Side-chain replacements in a minibinder against a JAB domain protein

The target was a JAB domain-containing protein from Alphaproteobacteria, possibly a single domain of the full protein. Its binding site was a mostly helical surface with some adjoining loops.

Target sequence: MIIRISSGVFESLQTEAQKAHPHECCGLVTGKPGLIEAVVPARNVSPHPATSFEIDPGTLMRTQRDVRAEQRHVIGHYHSHPNGSAEPSPRDAARAVHNGQLWLILADGAVTGWEVVGQREADDPRDDGCVHGRFLPVQLLSA

Starting binder, 63 residues: MTEEEADRIQNLALQAFLKTRSAIRKSFAEKGGTEREQAEQEFKATNLNYDLSDSIIQELSRQ

Here is the predicted structure of the unmutated complex.
């Protein structure tokens, strides 16, 4: 999967991660198929925000309404890893239940992208960078 | 439909979603199950509630 990112989105994501540290930040990215145009920050409503995230459901609902009215889409979500790990965690893998979703991870000034795939068996022979048998790396390009 | 009416409908839908998610979380706390199973049920409930609320707002906006 290749996803293009509009000017300023990377900086906005880094700003959100810095502002929330040492808590996880989270939110949505919106735009058109294959193109991230905007960041929609959300309150992290997790009871354990230093090590987990939960996107404020009110923000999620309002964003879905707004983008539909504009003929745009929620392209994916983002969250930060204050511990610096740029890969999805085992818990991320357990919670990733919608195949085809885009997950962005923010860590140590980097943004990485991951596509949710069907759970792979432990002996799957593919050497394509899959993490936890659940996430394929996504190529993120400046648009 | 006014923006205030649409916001009221969305807030009711949000409250219904929160009750549904709370019920799912309570069921798993009492009966057990995997984190993945719980995430699947919450995702289905989330998707259904958000799509239904938006469809209701769109339909009433045409009237």

One part of the target's site held the nonpolar P57, L60 and M61, flanked by E54, Q64 and the basic R62, R65 and R68. Another ran from R91 to H98, with Q119 and R134 nearby. The binder faced this surface with two helices. All structures and outcomes here came from computation, and no affinity was measured. Each design was compared with its parent, meaning the best design at that point.

1. Y50F/E59K changed two residues in the binder's second helix. Y50 had hydrogen-bonded to the backbone of target P57 and rested against L60, M61 and Q64, while E59 had no lasting contact. When the pair was modeled, the complex was stabilized, and this design became the parent. F50 lay against target P57, L60 and M61, and K59 stayed out of the interface. A plain phenyl ring may have suited that nonpolar patch, but neither replacement was tested alone.

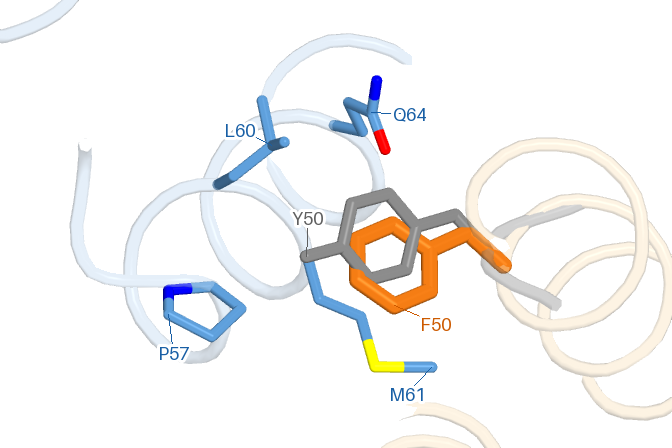
Y50F with target P57, L60, M61 and Q64, showing the old side chain in gray, the new one in orange and target residues in blue. The close-ups each come from a single predicted structure, whose polar contacts are dashed; a bond that most other predictions lack is treated as absent in the text.

2. Q15K/R21K put two lysines in the first helix. Q15 had no regular partner on the target, and R21 had formed a salt bridge with target E54. As I read the prediction, this was a large loss for binding. The binder could no longer be placed reliably. Lysine kept the charge at position 21 but may have lacked arginine's reach and hydrogen-bonding geometry, although Q15K could also have contributed.

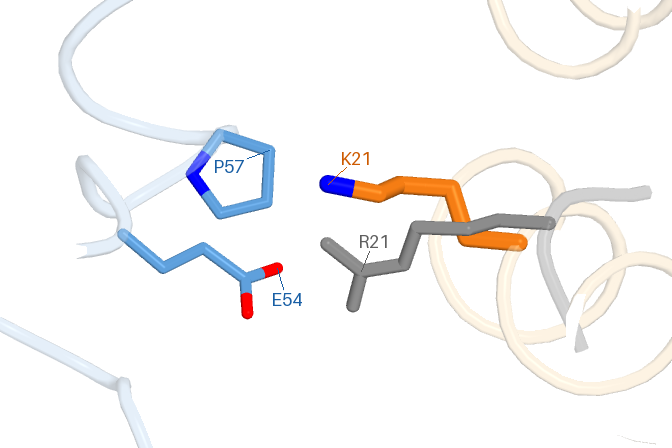
R21K overlaid on the parent's pose, with target E54 and P57.

3. K31N replaced a first-helix lysine that had no persistent target contact. Carrying it, the binder was predicted to bind about as well as the parent, which was retained. N31 did not engage the target either, which probably explained the result, though binder L14 picked up a contact with target M61.

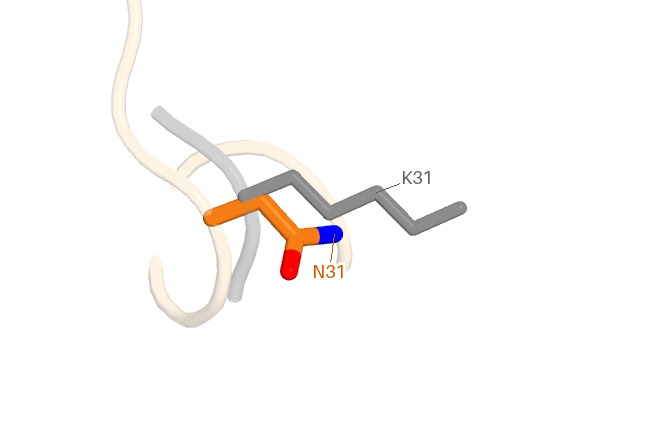
K31N, with no target residue near enough to draw.

4. F43Y/S53R altered the second helix, where F43 had packed against target V97 and H98, and S53 had only grazed M61. In the model, the pair disfavored complex formation and was dropped. Y43 kept its packing and hydrogen-bonded to target H98, while R53 hydrogen-bonded to Q64 and the M61 backbone. Binder L14 gained contact with target M61, but binder Q10 lost its hydrogen bond and packing with R65, and binder F50 traded P57 for Q64. The new polar contacts apparently did not pay for that rearrangement.

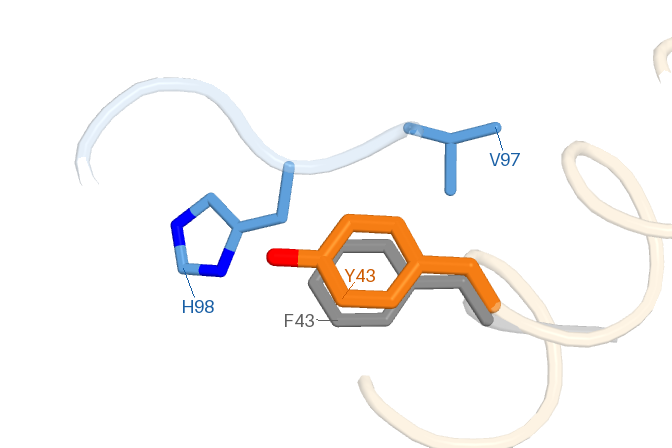
F43Y beside target V97 and H98.

5. E40R reversed the charge of a second-helix residue that had rested on target V97. The computed binding call was a large loss. No dependable bound arrangement emerged. The V97 contact alone did not explain this, though an added positive charge may have been unwelcome in a region containing target R91, R95 and R134.

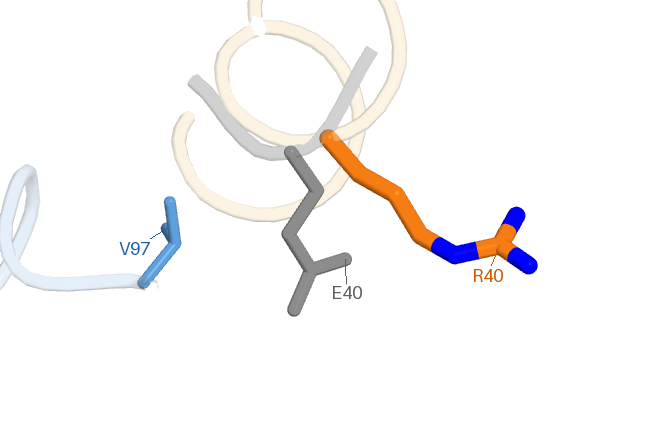
E40R superimposed on the parent's pose, with target V97.

6. R21L put leucine in place of the arginine paired with target E54. When it was modeled, the complex was strongly destabilized, and the binder's position became uncertain. Leucine generally suits a helix but cannot form a salt bridge, so this single replacement pointed to the E54 pairing as an important anchor.

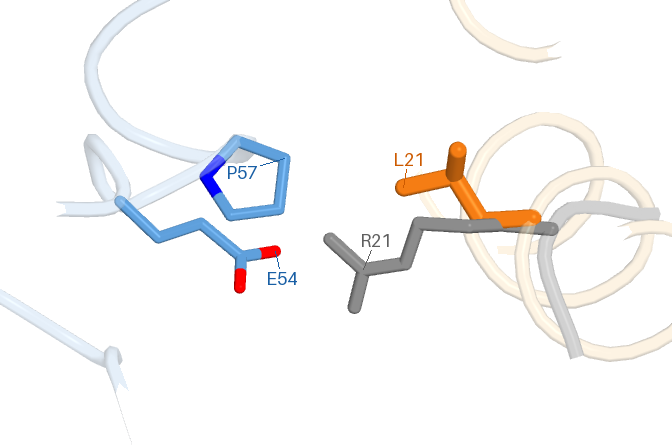
R21L laid over the parent's pose, near target E54 and P57.

7. T46F introduced an aromatic ring in the second helix, where threonine had just brushed target L60. The way I saw it, this was a large predicted gain for binding, and the design became the parent, now carrying T46F/Y50F/E59K. F46 packed against target L60 and M61. Binder F50 left P57 and L60, kept M61, and gained Q64, R65 and R68. The larger side chain probably filled an underused nonpolar space, letting the two rings cover more of the target helix.

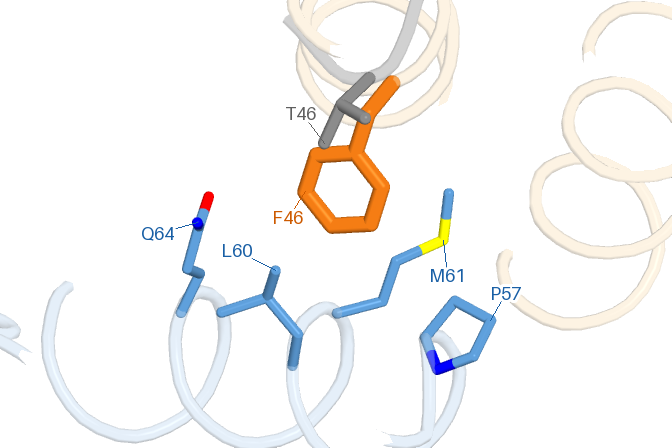
T46F among target P57, L60, M61 and Q64.

8. E40W/F50H replaced both the glutamate on target V97 and the ring lying against M61, Q64, R65 and R68. With this pair, the binder was expected to be far weaker than the parent. It had no trustworthy docked position. Losing the charge at 40, adding bulk there, or using a smaller, more polar ring at 50 could each have been responsible.

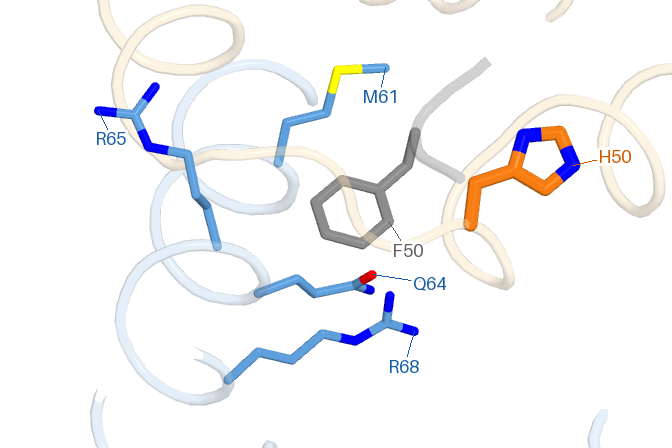
F50H overlaid on the parent's pose, with target M61, Q64, R65 and R68.

9. F17Y added a hydroxyl to a first-helix ring that had sat against target P57. By the prediction, it left complex formation essentially unaffected, and it was not kept. Y17 made the same contact, suggesting that the ring did the packing against proline and the hydroxyl added little.

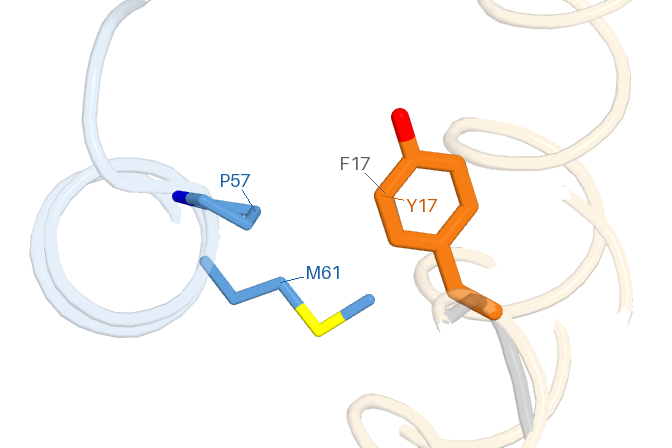
F17Y next to target P57 and M61.

10. D7E lengthened an acidic first-helix side chain that had formed salt bridges with target R62 and R65. The modeled binding call was no real change, so the parent stayed. E7 paired only with R62. Keeping a negative charge beside these arginines may have mattered more than the exact pairing.

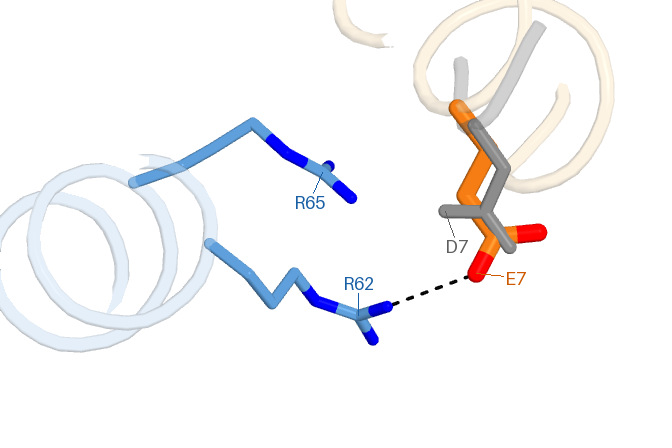
D7E with target R62 and R65.

11. E40V put a small, branched hydrophobic residue where glutamate had touched target V97. Modeling it gave a greatly destabilized complex, with no reliable placement of the binder. Valine against valine might have looked like a natural match, but the glutamate apparently supplied something beyond nonpolar contact, perhaps its charge.

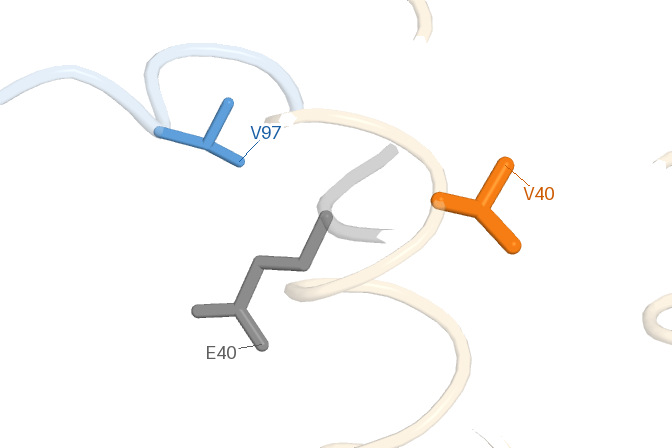
E40V superimposed on the parent's pose, beside target V97.

12. F46V shrank the side chain that had packed against target L60 and M61. To my eye, the prediction showed a heavy loss for binding. V46 only skimmed L60, much as the similarly shaped threonine had. Being nonpolar was evidently not enough here, and the side chain probably also needed the length to reach the patch.

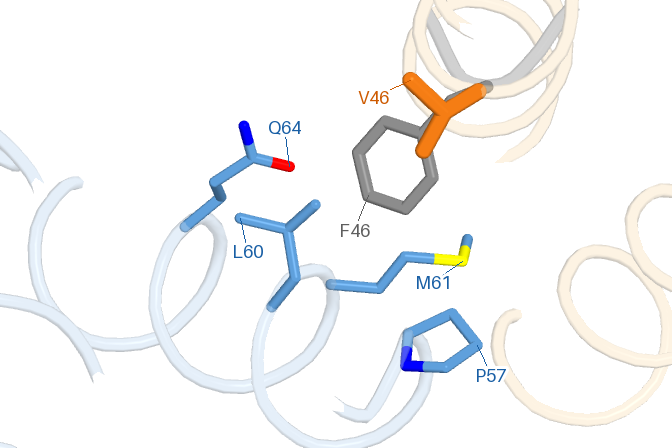
F46V with target P57, L60, M61 and Q64.

13. A39Y enlarged a second-helix residue that had made only glancing contact with target R95 and V97. Carrying it, the binder was predicted to be much the same as the parent, and it was not adopted. Y39 did pack against both residues. The added contact may have been offset by the cost of fixing a large side chain in place.

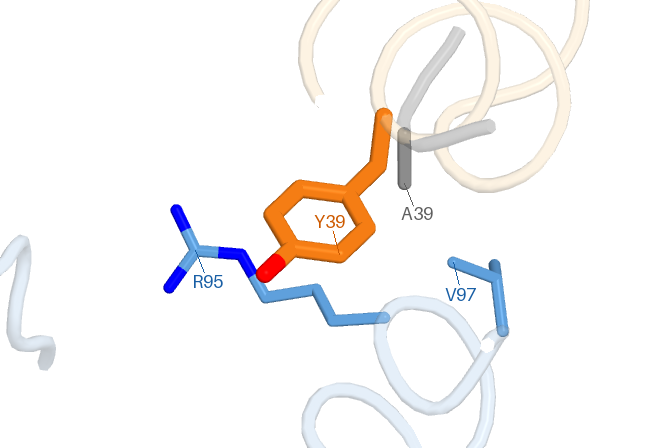
A39Y beside target R95 and V97.

14. E40I exchanged the glutamate resting on target V97 for isoleucine. It was computed to disfavor complex formation strongly, and no convincing bound structure resulted. Offering more hydrocarbon than valine did not help, which again suggested a need for the acidic group.

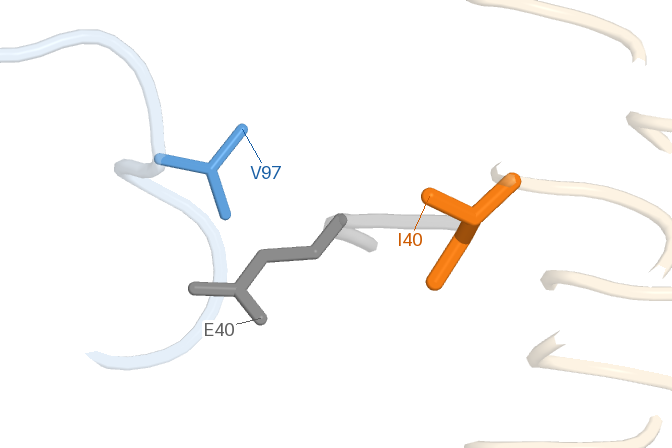
E40I laid over the parent's pose, with target V97.

15. R21Q/F50Y replaced the partner of target E54 and restored the hydroxyl on the ring contacting M61, Q64, R65 and R68. The predicted binding call was a large loss. Q21 made no lasting contact, and Y50 touched only M61 and Q64. Binder D7 also lost its salt bridge with target R62, and binder Q10 lost its backbone hydrogen bond and packing with M61. Given R21L, I suspected the missing arginine, though the two effects were not separated.

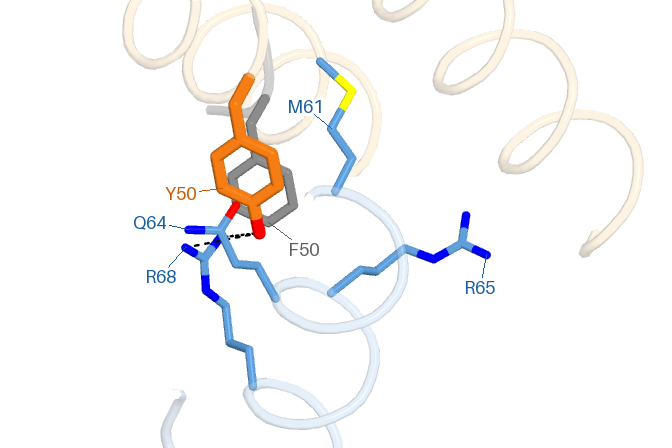
F50Y with target M61, Q64, R65 and R68.

16. Q10R/R36G changed both helices. Q10 had packed against target M61 and R65, hydrogen-bonding to R65 and the M61 backbone. R36 had hydrogen-bonded to target Q119 and the A93 backbone, despite sitting near the like-charged R134. When the pair was modeled, the complex was severely destabilized and its geometry became uncertain. Any relief of repulsion at 36 was presumably outweighed by lost hydrogen bonds, a helix loosened by glycine, or the new positive charge near target R65.

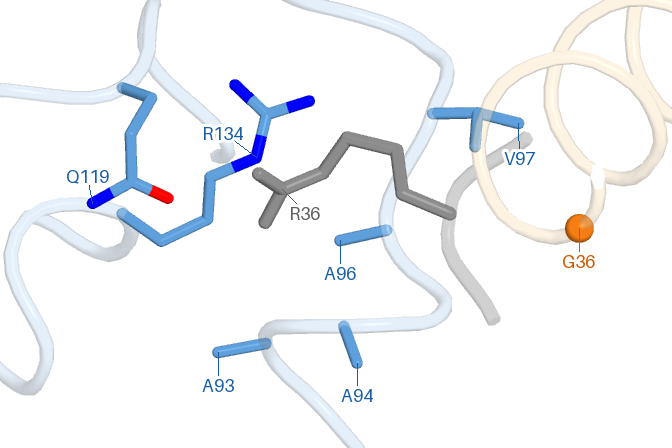
R36G overlaid on the parent's pose, with target A93, A94, A96, V97, Q119 and R134.

17. D54W put tryptophan in place of the second-helix aspartate paired with target R68. I read the computed result as a major loss for binding. The model could not settle on a position for the binder. Losing the salt bridge was a plausible cause, as was crowding by the bulky indole.

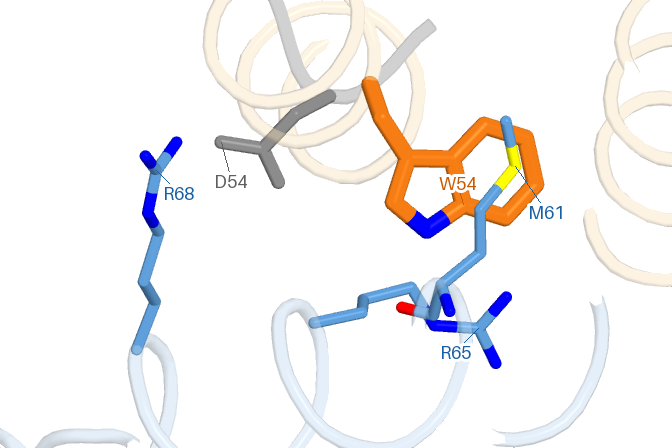
D54W superimposed on the parent's pose, near target M61, R65 and R68.

18. F46M/F50Y changed two neighboring rings, of which F46 had covered target L60 and M61, and F50 had covered M61, Q64, R65 and R68. With both replacements, the binder was expected to be about as strong as the parent, which stayed in place. M46 reached target P57, L60 and M61. Y50 packed against M61, Q64 and R65 and hydrogen-bonded to the backbones of the latter two. Methionine seemed to supply the reach that valine lacked, and tyrosine was tolerated in this combination.

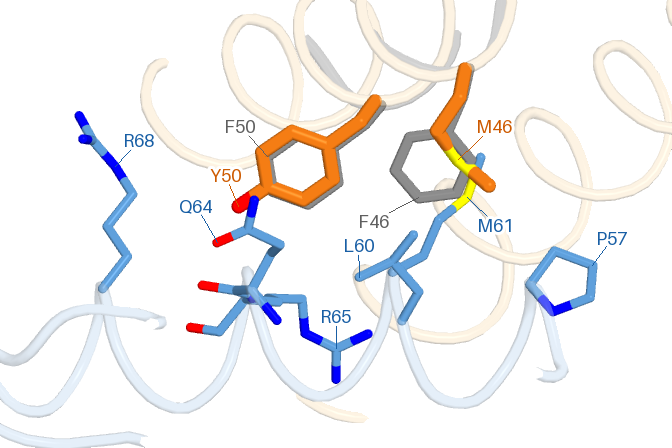
F46M/F50Y among target P57, L60, M61, Q64, R65 and R68.

19. R21D reversed the charge of the residue paired with target E54. In the prediction, it heavily disfavored complex formation, leaving no credible binding orientation. Aspartate could not make the salt bridge and may also have repelled E54.

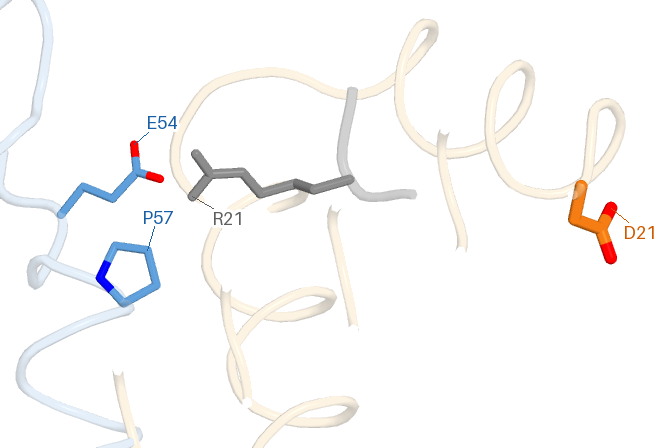
R21D laid over the parent's pose, with target E54 and P57.

The best design overall was design 7, carrying T46F/Y50F/E59K. It was predicted to bind far better than the starting binder, and its interface was modeled with confidence.

Final sequence: MTEEEADRIQNLALQAFLKTRSAIRKSFAEKGGTEREQAEQEFKAFNLNFDLSDSIIQKLSRQ

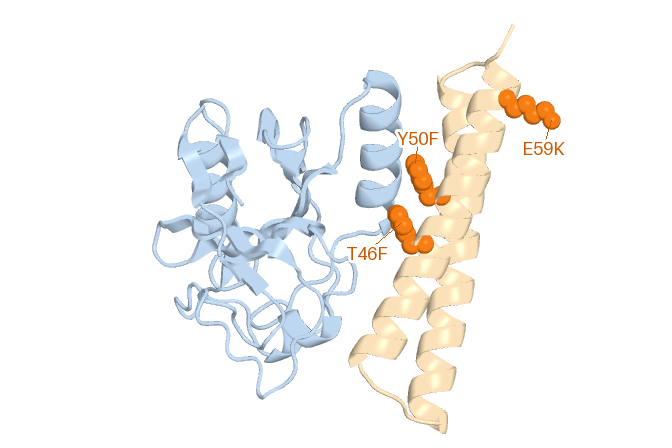
The whole final complex, with the target in pale blue, the binder in pale orange and side chains that differ from the start as orange spheres.

For this target, the predictions favored a nonpolar center ringed by charged side chains. Binder position 46 needed enough hydrophobic reach to meet target L60 and M61. Phenylalanine provided it, as did methionine alongside Y50, whereas threonine and valine fell short. Position 50 accepted phenylalanine, or tyrosine in that same pairing. Binder L14, F17 and F43 supplied further packing, with tyrosine serving equally at 17.

Around that center, the predictions favored keeping binder R21 opposite target E54, binder D54 opposite target R68, and binder E40, whose sensitivity its V97 contact did not explain. Either acid served at binder position 7. The hydrogen-bonding binder residues Q10 and R36 also looked worth keeping, though they were only replaced together. The changes to avoid were shrinking position 46 to a short branched residue, giving up the arginine at 21, putting tryptophan at 54, and making position 40 hydrophobic or basic.